Editing a minibinder against an ABC-type quaternary amine transporter

The target is an ABC-type quaternary amine transporter from Clostridia, possibly a single domain of it.

Target sequence: MIKVNDLSFAYEKEKVLKNINFELEKGESLAIIGSSGCGKTTLLYLLAGLEKSTRGKILINSQPLTEIRAKSGVILQDYGLFPWKSVYHNLALGLKIRGINKNKIKTKVNFVLKKLKIFKFKDKYPAELSGGQKQRVAVGRSLILEPDLLLMDEPFSALDALTREEMQNLILKIHQQEDLTFVLVTHDIREAAFLGKKIAVIKAGKIVKILENPYFGEKNLREKQEFFNLQKKLRHLMGLKSGDEIRDEK

Starting binder: MKLSKEEFLKEAFKVKRKLKNPKIKREIIVKIMIVGSAFSPNGELSEESYEEAQEILDKFEELLEKENK

Co-folded model of the target and the binder:
């Protein structure tokens, strides 16, 4: 699905990413973790076609990535909901731009609203929504264009612990049901261990290790010793002491 | 004249480069991605589709104008 070869990126004078190499198969998930300023958001922007690399190349489905892809969906920390548009119209926007007829738009939007359990908010505006509801709208807006790749940058960072777990479960369910490939950028080790089949640790613009999670997608994973063992390994790779970063999520 | 994907992206990134506030720049990046990924590969757009994309560019320009005051 994704192949990244010798990828480097610099903002003018400052080198941000240094010789990044990895592969992600179709239907797999990748979590990218690292501390603030490590380059993980920049890497996501490069995968989205929002930035161009200084060196190296990105292939998606064996095609060079040169611009924003129609089949790539993005969920960023700021969600990007259009505040002057209702929930319905935020979801409809992409279909309208694609020239889909109004009746087909209505059918597709209503289906996604029901699937994400936000149908009752269809006439509401973003200012009237909770954080979790805004995120469900952002997810729906991306999914309605039927992407083959979902790119997420800190998508749950503003949510309390219970809402965060609910949204993580939703993303995992969508991934499994639709065989959707996704890349998640996060600083949260617990989140990376839960959502990443592959987990890439980035330090100072370089991938230091890619781990595979053999327990990915298992029922009740959050309660298993293997999950805690994986988190301990990730903390060690990031150079963190026990407790420094992990806390109870609300 | 039709607003193409290339024209939309050119104008949208032009506004982004001129903006100073990093939070607003991040918000615009999200919207650029949403609109940019929505364009069909074959480039067929209805008149209504042009109006939607142009409305979004107009909103970006308004943000820039407010920042410059």
């Amino acid at each position: 699905m994704i192949k990244v070869n010798d990828l480097s990126f610099a903002y003018e004078k400052e080198k941000v990413l240094k010789n990044i190499n990895f592969e992600l198969e179709k239907g797999e998930s990748l979590a990218i973790i690292g501390s603030s300023g490590c380059g993980k958001t920049t890497l996501l922007y490069l995968l989205a076609g929002l930035e161009k690399s200084t060196r190296g190349k990105i292939l998606i489905n064996s095609q060079p990535l040169t611009e924003i892809r129609a089949k790539s969906g993005v969920i960023l920390q700021d969600y990007g909901l259009f505040p002057w548009k209702s929930v319905y119209h935020n979801l409809a926007l992409g279909l309208k731009i694609r020239g889909i007829n109004k009746n087909k738009i209505k059918t597709k939007v209503n289906f996604v609203l029901k699937k994400l359990k936000i149908f009752k908010f269809k006439d509401k505006y973003p200012a009237e929504l909770s954080g979790g509801q805004k995120q469900r709208v952002a997810v729906g807006r991306s999914l309605i264009l039927e992407p083959d790749l979902l790119l997420m940058d800190e998508p749950f960072s503003a949510l309390d612990a219970l809402t965060r777990e609910e949204m993580q479960n939703l993303i995992l369910k969508i991934h499994q049901q639709e065989d959707l490939t996704f890349v998640l950028v996060t600083h949260d080790i617990r989140e990376a261990a839960f959502l990443g089949k592959k987990i890439a640790v980035i330090k100072a613009g370089k991938i230091v290790k890619i781990l595979e999670n053999p327990y990915f997608g298992e029922k009740n994973l959050r309660e298993k010793q293997e999950f805690f063992n994986l988190q301990k390994k990730l903390r060690h790779l990031m150079g963190l002491k026990s407790g420094d970063e992990i806390r109870d999520e609300k | 004249m039709k607003l193409s994907k290339e024209e939309f992206l050119k104008e949208a990134f032009k506004v982004k480069r001129k903006l100073k506030n990093p939070k607003i720049k991040r918000e615009i990046i999200v919207k650029i991605m949403i609109v940019g990924s929505a364009f069909s590969p074959n480039g067929e757009l209805s008149e209504e589709s042009y109006e939607e994309a142009q409305e979004i560019l107009d909103k970006f320009e308004e943000l820039l104008e407010k920042e410059n005051k």

All structures here are computed rather than measured, as is every verdict on whether an edit strengthens, weakens or maintains binding.

1. What does I29T, in the binder's second helix, do? Prediction: The modelled interface is about as good as before. I29 lies against the target's Y45 and L50, whereas the smaller, more polar threonine finds no lasting partner. Binder E52 also loses its salt bridge to target K96. These contacts appear dispensable, and the starting design remains the incumbent.

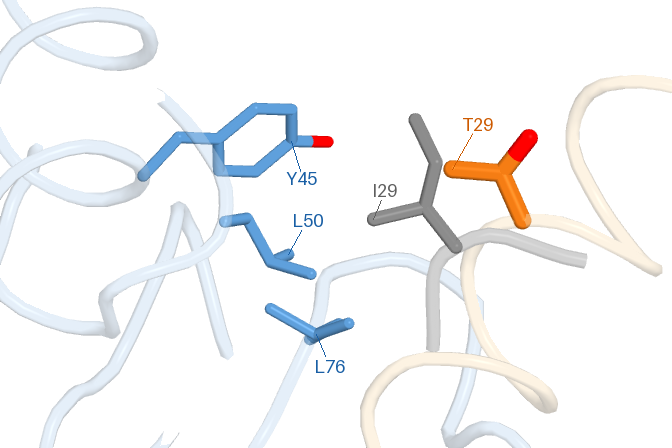
I29T beside target Y45, L50 and L76, with the old side chain gray, the new one orange and target residues blue. Here and below, any dashes link polar atoms that lie close in one sampled model; the text follows the consensus of the predictions, so the two can differ.

2. How does S49M/I56Y, in the third helix, fare? Prediction: The modelled interface deteriorates sharply, and the mutant is dropped. Originally, S49 hydrogen-bonds to the target backbone at K96 and I97, while I56 meets target F82 and L93. The mutant cannot be placed reliably, so its contacts are unknown. Methionine lacks serine's hydroxyl and both replacements are larger, but neither can be blamed individually.

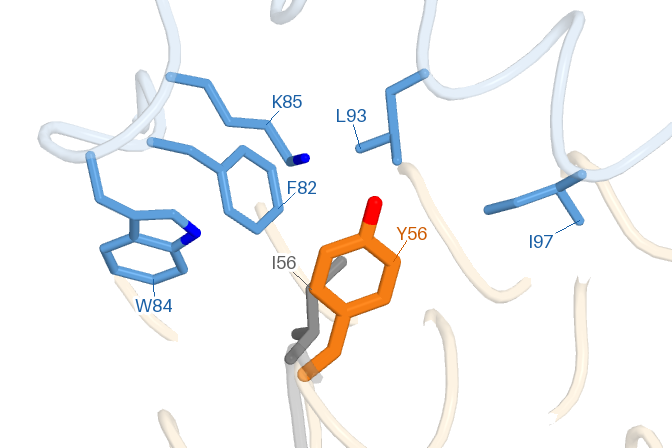
I56Y with target F82, W84, K85, L93 and I97.

3. What follows from A38L, in the loop after the second helix? Prediction: The edit is expected to be very harmful and is discarded. A38 nestles against target G94 and I97, and its backbone hydrogen-bonds to R98. With leucine, no dependable model of the complex emerges, suggesting that the space is too tight for a larger side chain.

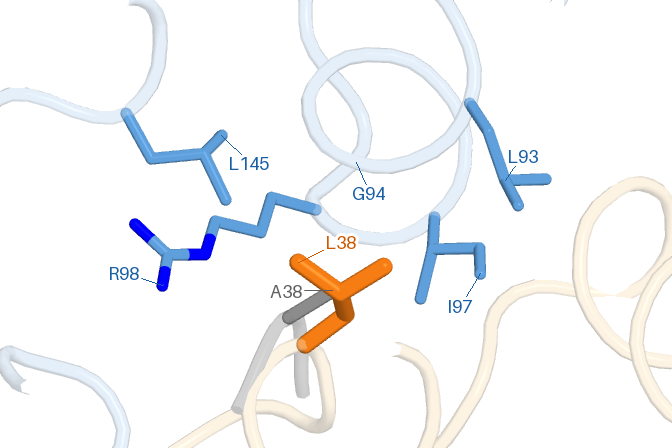
A38L with target G94, I97 and R98.

4. What happens with S49I? Prediction: The modelled interface deteriorates, so the incumbent stays. Isoleucine still touches target I97 but cannot reproduce serine's hydrogen bonds to the backbone of K96 and I97. Nonpolar contact seems a poor substitute for that polar anchor.

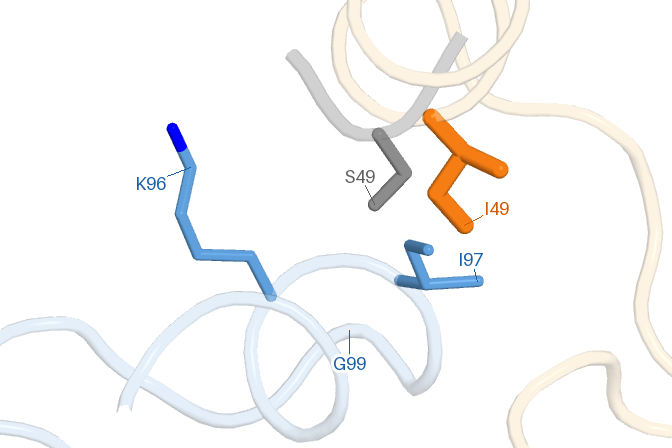
S49I with target K96, I97 and G99.

5. What is the effect of M33H, in the second helix? Prediction: The modelled interface improves, and this mutant becomes the incumbent. Histidine keeps methionine's contacts with target A48, L50, I68, S72 and V74 and adds G73. Its flat, partly polar ring may suit a site where nonpolar side chains border strand backbone.

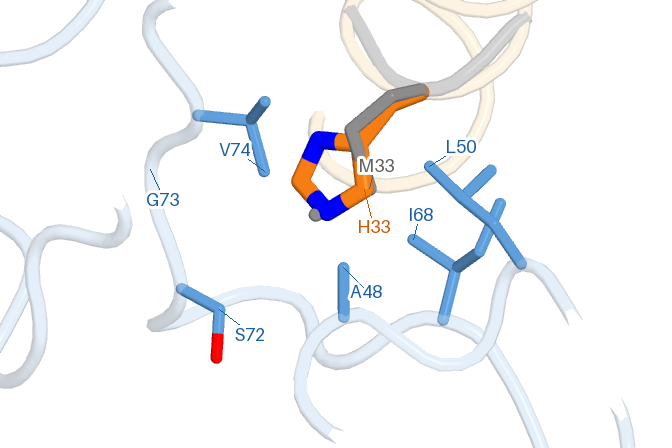
M33H with target A48, L50, I68, S72, G73 and V74.

6. How does K31L, in the same helix, compare? Prediction: It should be helpful, and it is carried forward. Lysine touches target G80 and F82; leucine keeps only F82, whose aromatic ring plausibly prefers an uncharged neighbour. Elsewhere, binder R26 gains contact with target L76 and Q77, including a hydrogen bond to the Q77 backbone, while binder K5 and F13 disengage. The benefit may therefore be partly indirect.

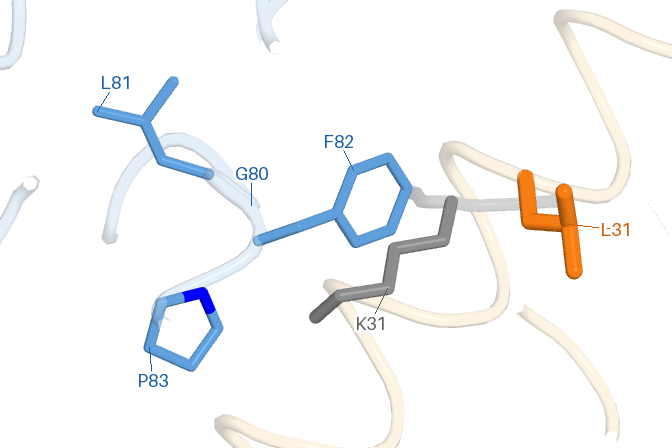
K31L with target G80, L81, F82 and P83.

7. What comes of I56A? Prediction: The edit is computed to be harmless, but the incumbent stays. Isoleucine here reaches target F82, W84, K85 and L93, whereas alanine only grazes W84. Binder I34 also loses target L93 and I97. Gains between binder E52 and target K96, and binder H33 and target L50, may compensate.

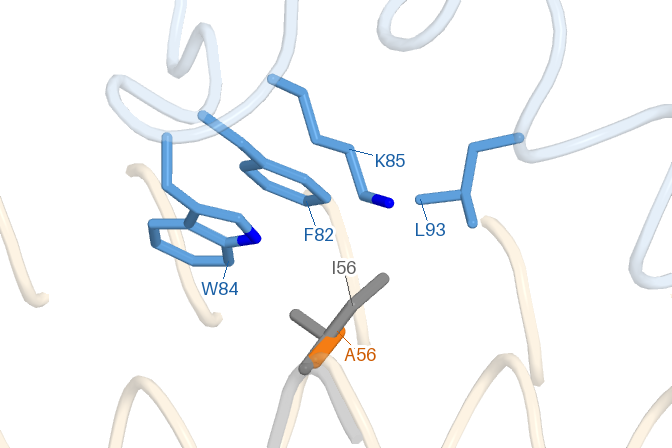
I56A with target F82, W84, K85 and L93.

8. What does S37F/S49E do, at the end of the second helix and in the third? Prediction: The modelled interface deteriorates severely, and neither edit is kept. F37 trades serine's hydrogen bond to target R98 for contact with A70, K71 and L145. E49 still touches target I97, but its hydrogen bond moves from that residue's backbone to G99's. Binder R26 also loses its bond to target Q77. Replacing small polar anchors with larger groups may disturb the fit, though each edit's share is unknown.

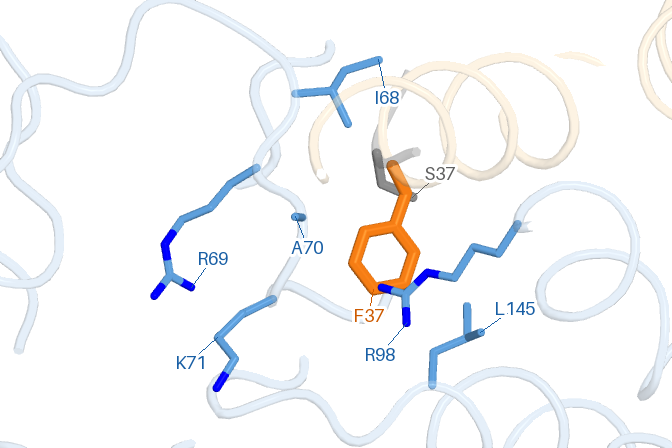
S37F with target A70, K71, R98 and L145.

9. How does K23N/I29K, in the second helix, fare? Prediction: The pair is expected to be harmful and is set aside. K23 has no lasting partner, and asparagine only brushes target D78. In the incumbent, I29 meets target Y45, L50 and L76; lysine loses L50, keeps the others and hydrogen-bonds to Y45. A charge on this largely nonpolar patch could be costly, but neither edit is tested alone.

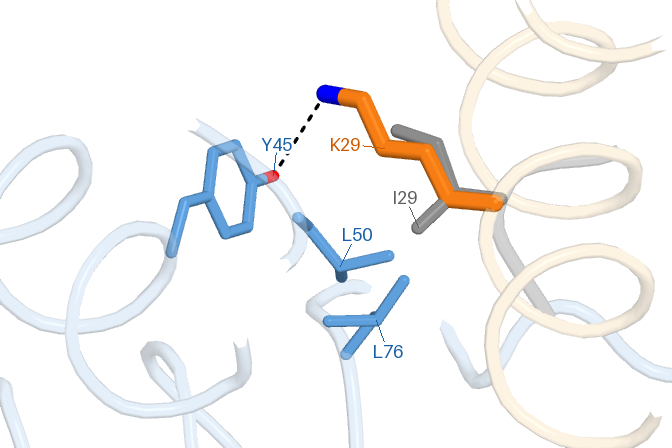
I29K with target Y45, L50 and L76.

10. What about I29L? Prediction: The modelled interface holds steady, and the incumbent stands. Leucine, similar in size and equally nonpolar, meets the same target residues, Y45, L50 and L76. Additions elsewhere, including a hydrogen bond from binder S49 to the target's K96 backbone, bring no clear advantage.

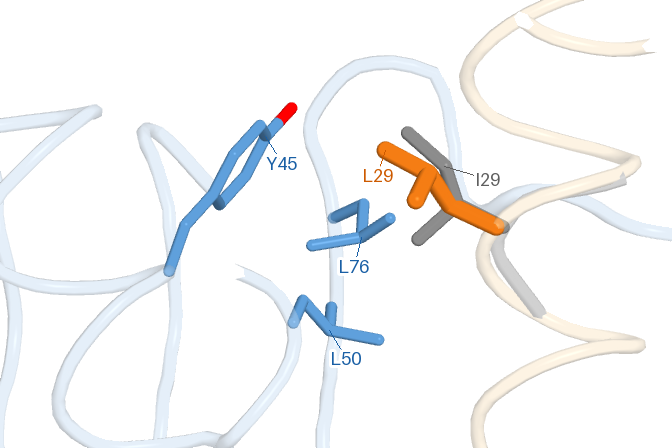
I29L with target Y45, L50 and L76.

11. What results from V30M/I56Y, spanning the second and third helices? Prediction: The modelled interface improves, giving a new incumbent. Like valine, M30 touches target G80 and R141, but the longer chain exchanges F82 for V74 and L76. Y56 retains isoleucine's partners, target F82, W84, K85 and L93, and its ring may suit the aromatic ones. Binder I34 shifts from target I97 to F82, and binder E52 switches its salt bridge from target K85 to K96. The credit cannot be divided, but tyrosine is tolerated here, which casts suspicion on S49M in mutant 2.

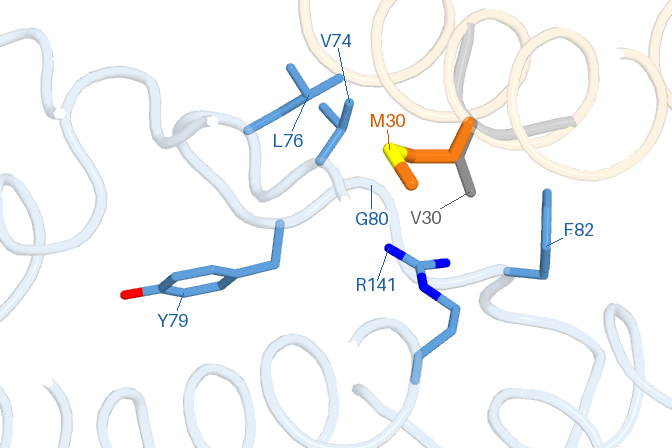
V30M with target V74, L76, G80, F82 and R141.

12. What does I29L do in this background? Prediction: It is computed to be harmless and is not adopted. Either side chain covers target Y45, L50 and L76, and an added contact between binder H33 and target L50 makes little difference.

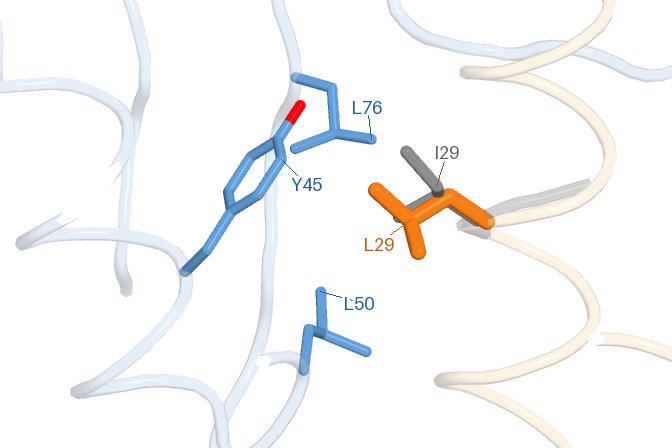
I29L with target Y45, L50 and L76.

13. How does K23Y compare? Prediction: The modelled interface is essentially level, leaving the incumbent in place. Lysine only skims target D78, while tyrosine rests against it. An aromatic ring probably gains little from an acidic loop residue.

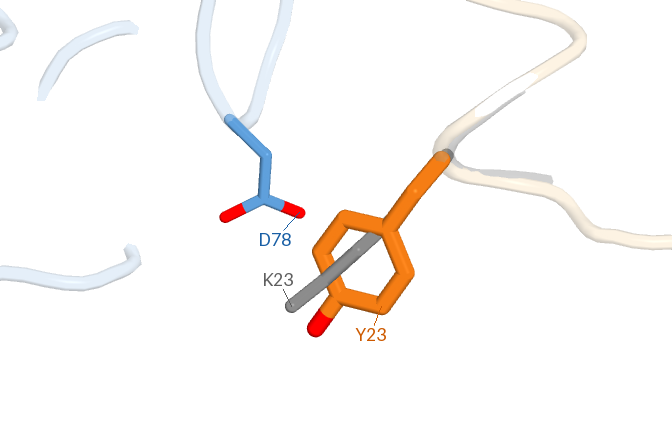
K23Y with target D78.

14. What follows from L9M/S40V, in the first helix and the loop after the second? Prediction: The pair should be harmless, but is not retained. Neither original residue engages the target consistently. M9 makes only glancing contact with target I68 and V40 finds no regular partner, so both seem peripheral.

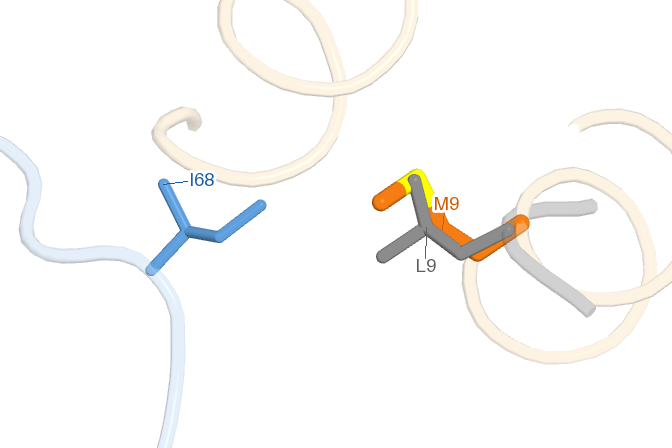
L9M with target I68.

15. What is the effect of K18Q, in the first helix? Prediction: The modelled interface neither improves nor deteriorates appreciably, and the incumbent stays. Neither side chain maintains contact with the target, which probably explains why removing the charge matters so little.

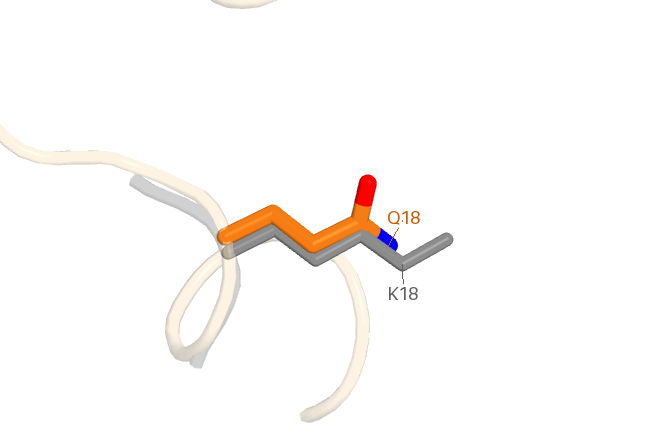
K18Q, with no target residue near enough to draw.

The best design is mutant 11, carrying V30M/K31L/M33H/I56Y. Its interface is confidently modelled and predicted to be far better than the starting one.

Final binder: MKLSKEEFLKEAFKVKRKLKNPKIKREIIMLIHIVGSAFSPNGELSEESYEEAQEYLDKFEELLEKENK

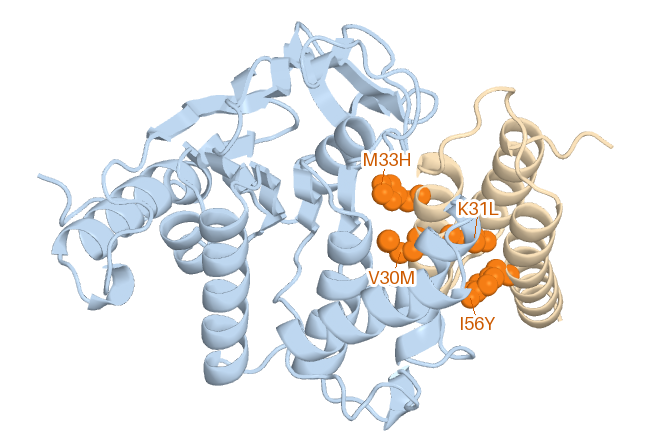
The final complex, with the target pale blue, the binder pale orange and the changed side chains as orange spheres.

The predictions favor a binder whose second and third helices carry the interface. Histidine at binder position 33 suits the target's S72–V74 strand, and leucine at 31 suits target F82. Methionine at 30, reaching target V74 and L76, is favored together with tyrosine at 56, beside target F82 and W84, although alanine at 56 is tolerated. Binder I34 and F60 add nonpolar cover on target F82. Around these, binder R26, E52 and E55 form salt bridges with target D78, K96 and K85, respectively.

Near target I97 and R98, the predictions favor small residues: alanine at binder position 38 and hydrogen-bonding serine at 49, and probably at 37 too. Bulk at these positions is best avoided. Position 29 accepts isoleucine, leucine or threonine, while lysine there is suspect. Positions 9, 18 and 40 appear to offer little, as does 23.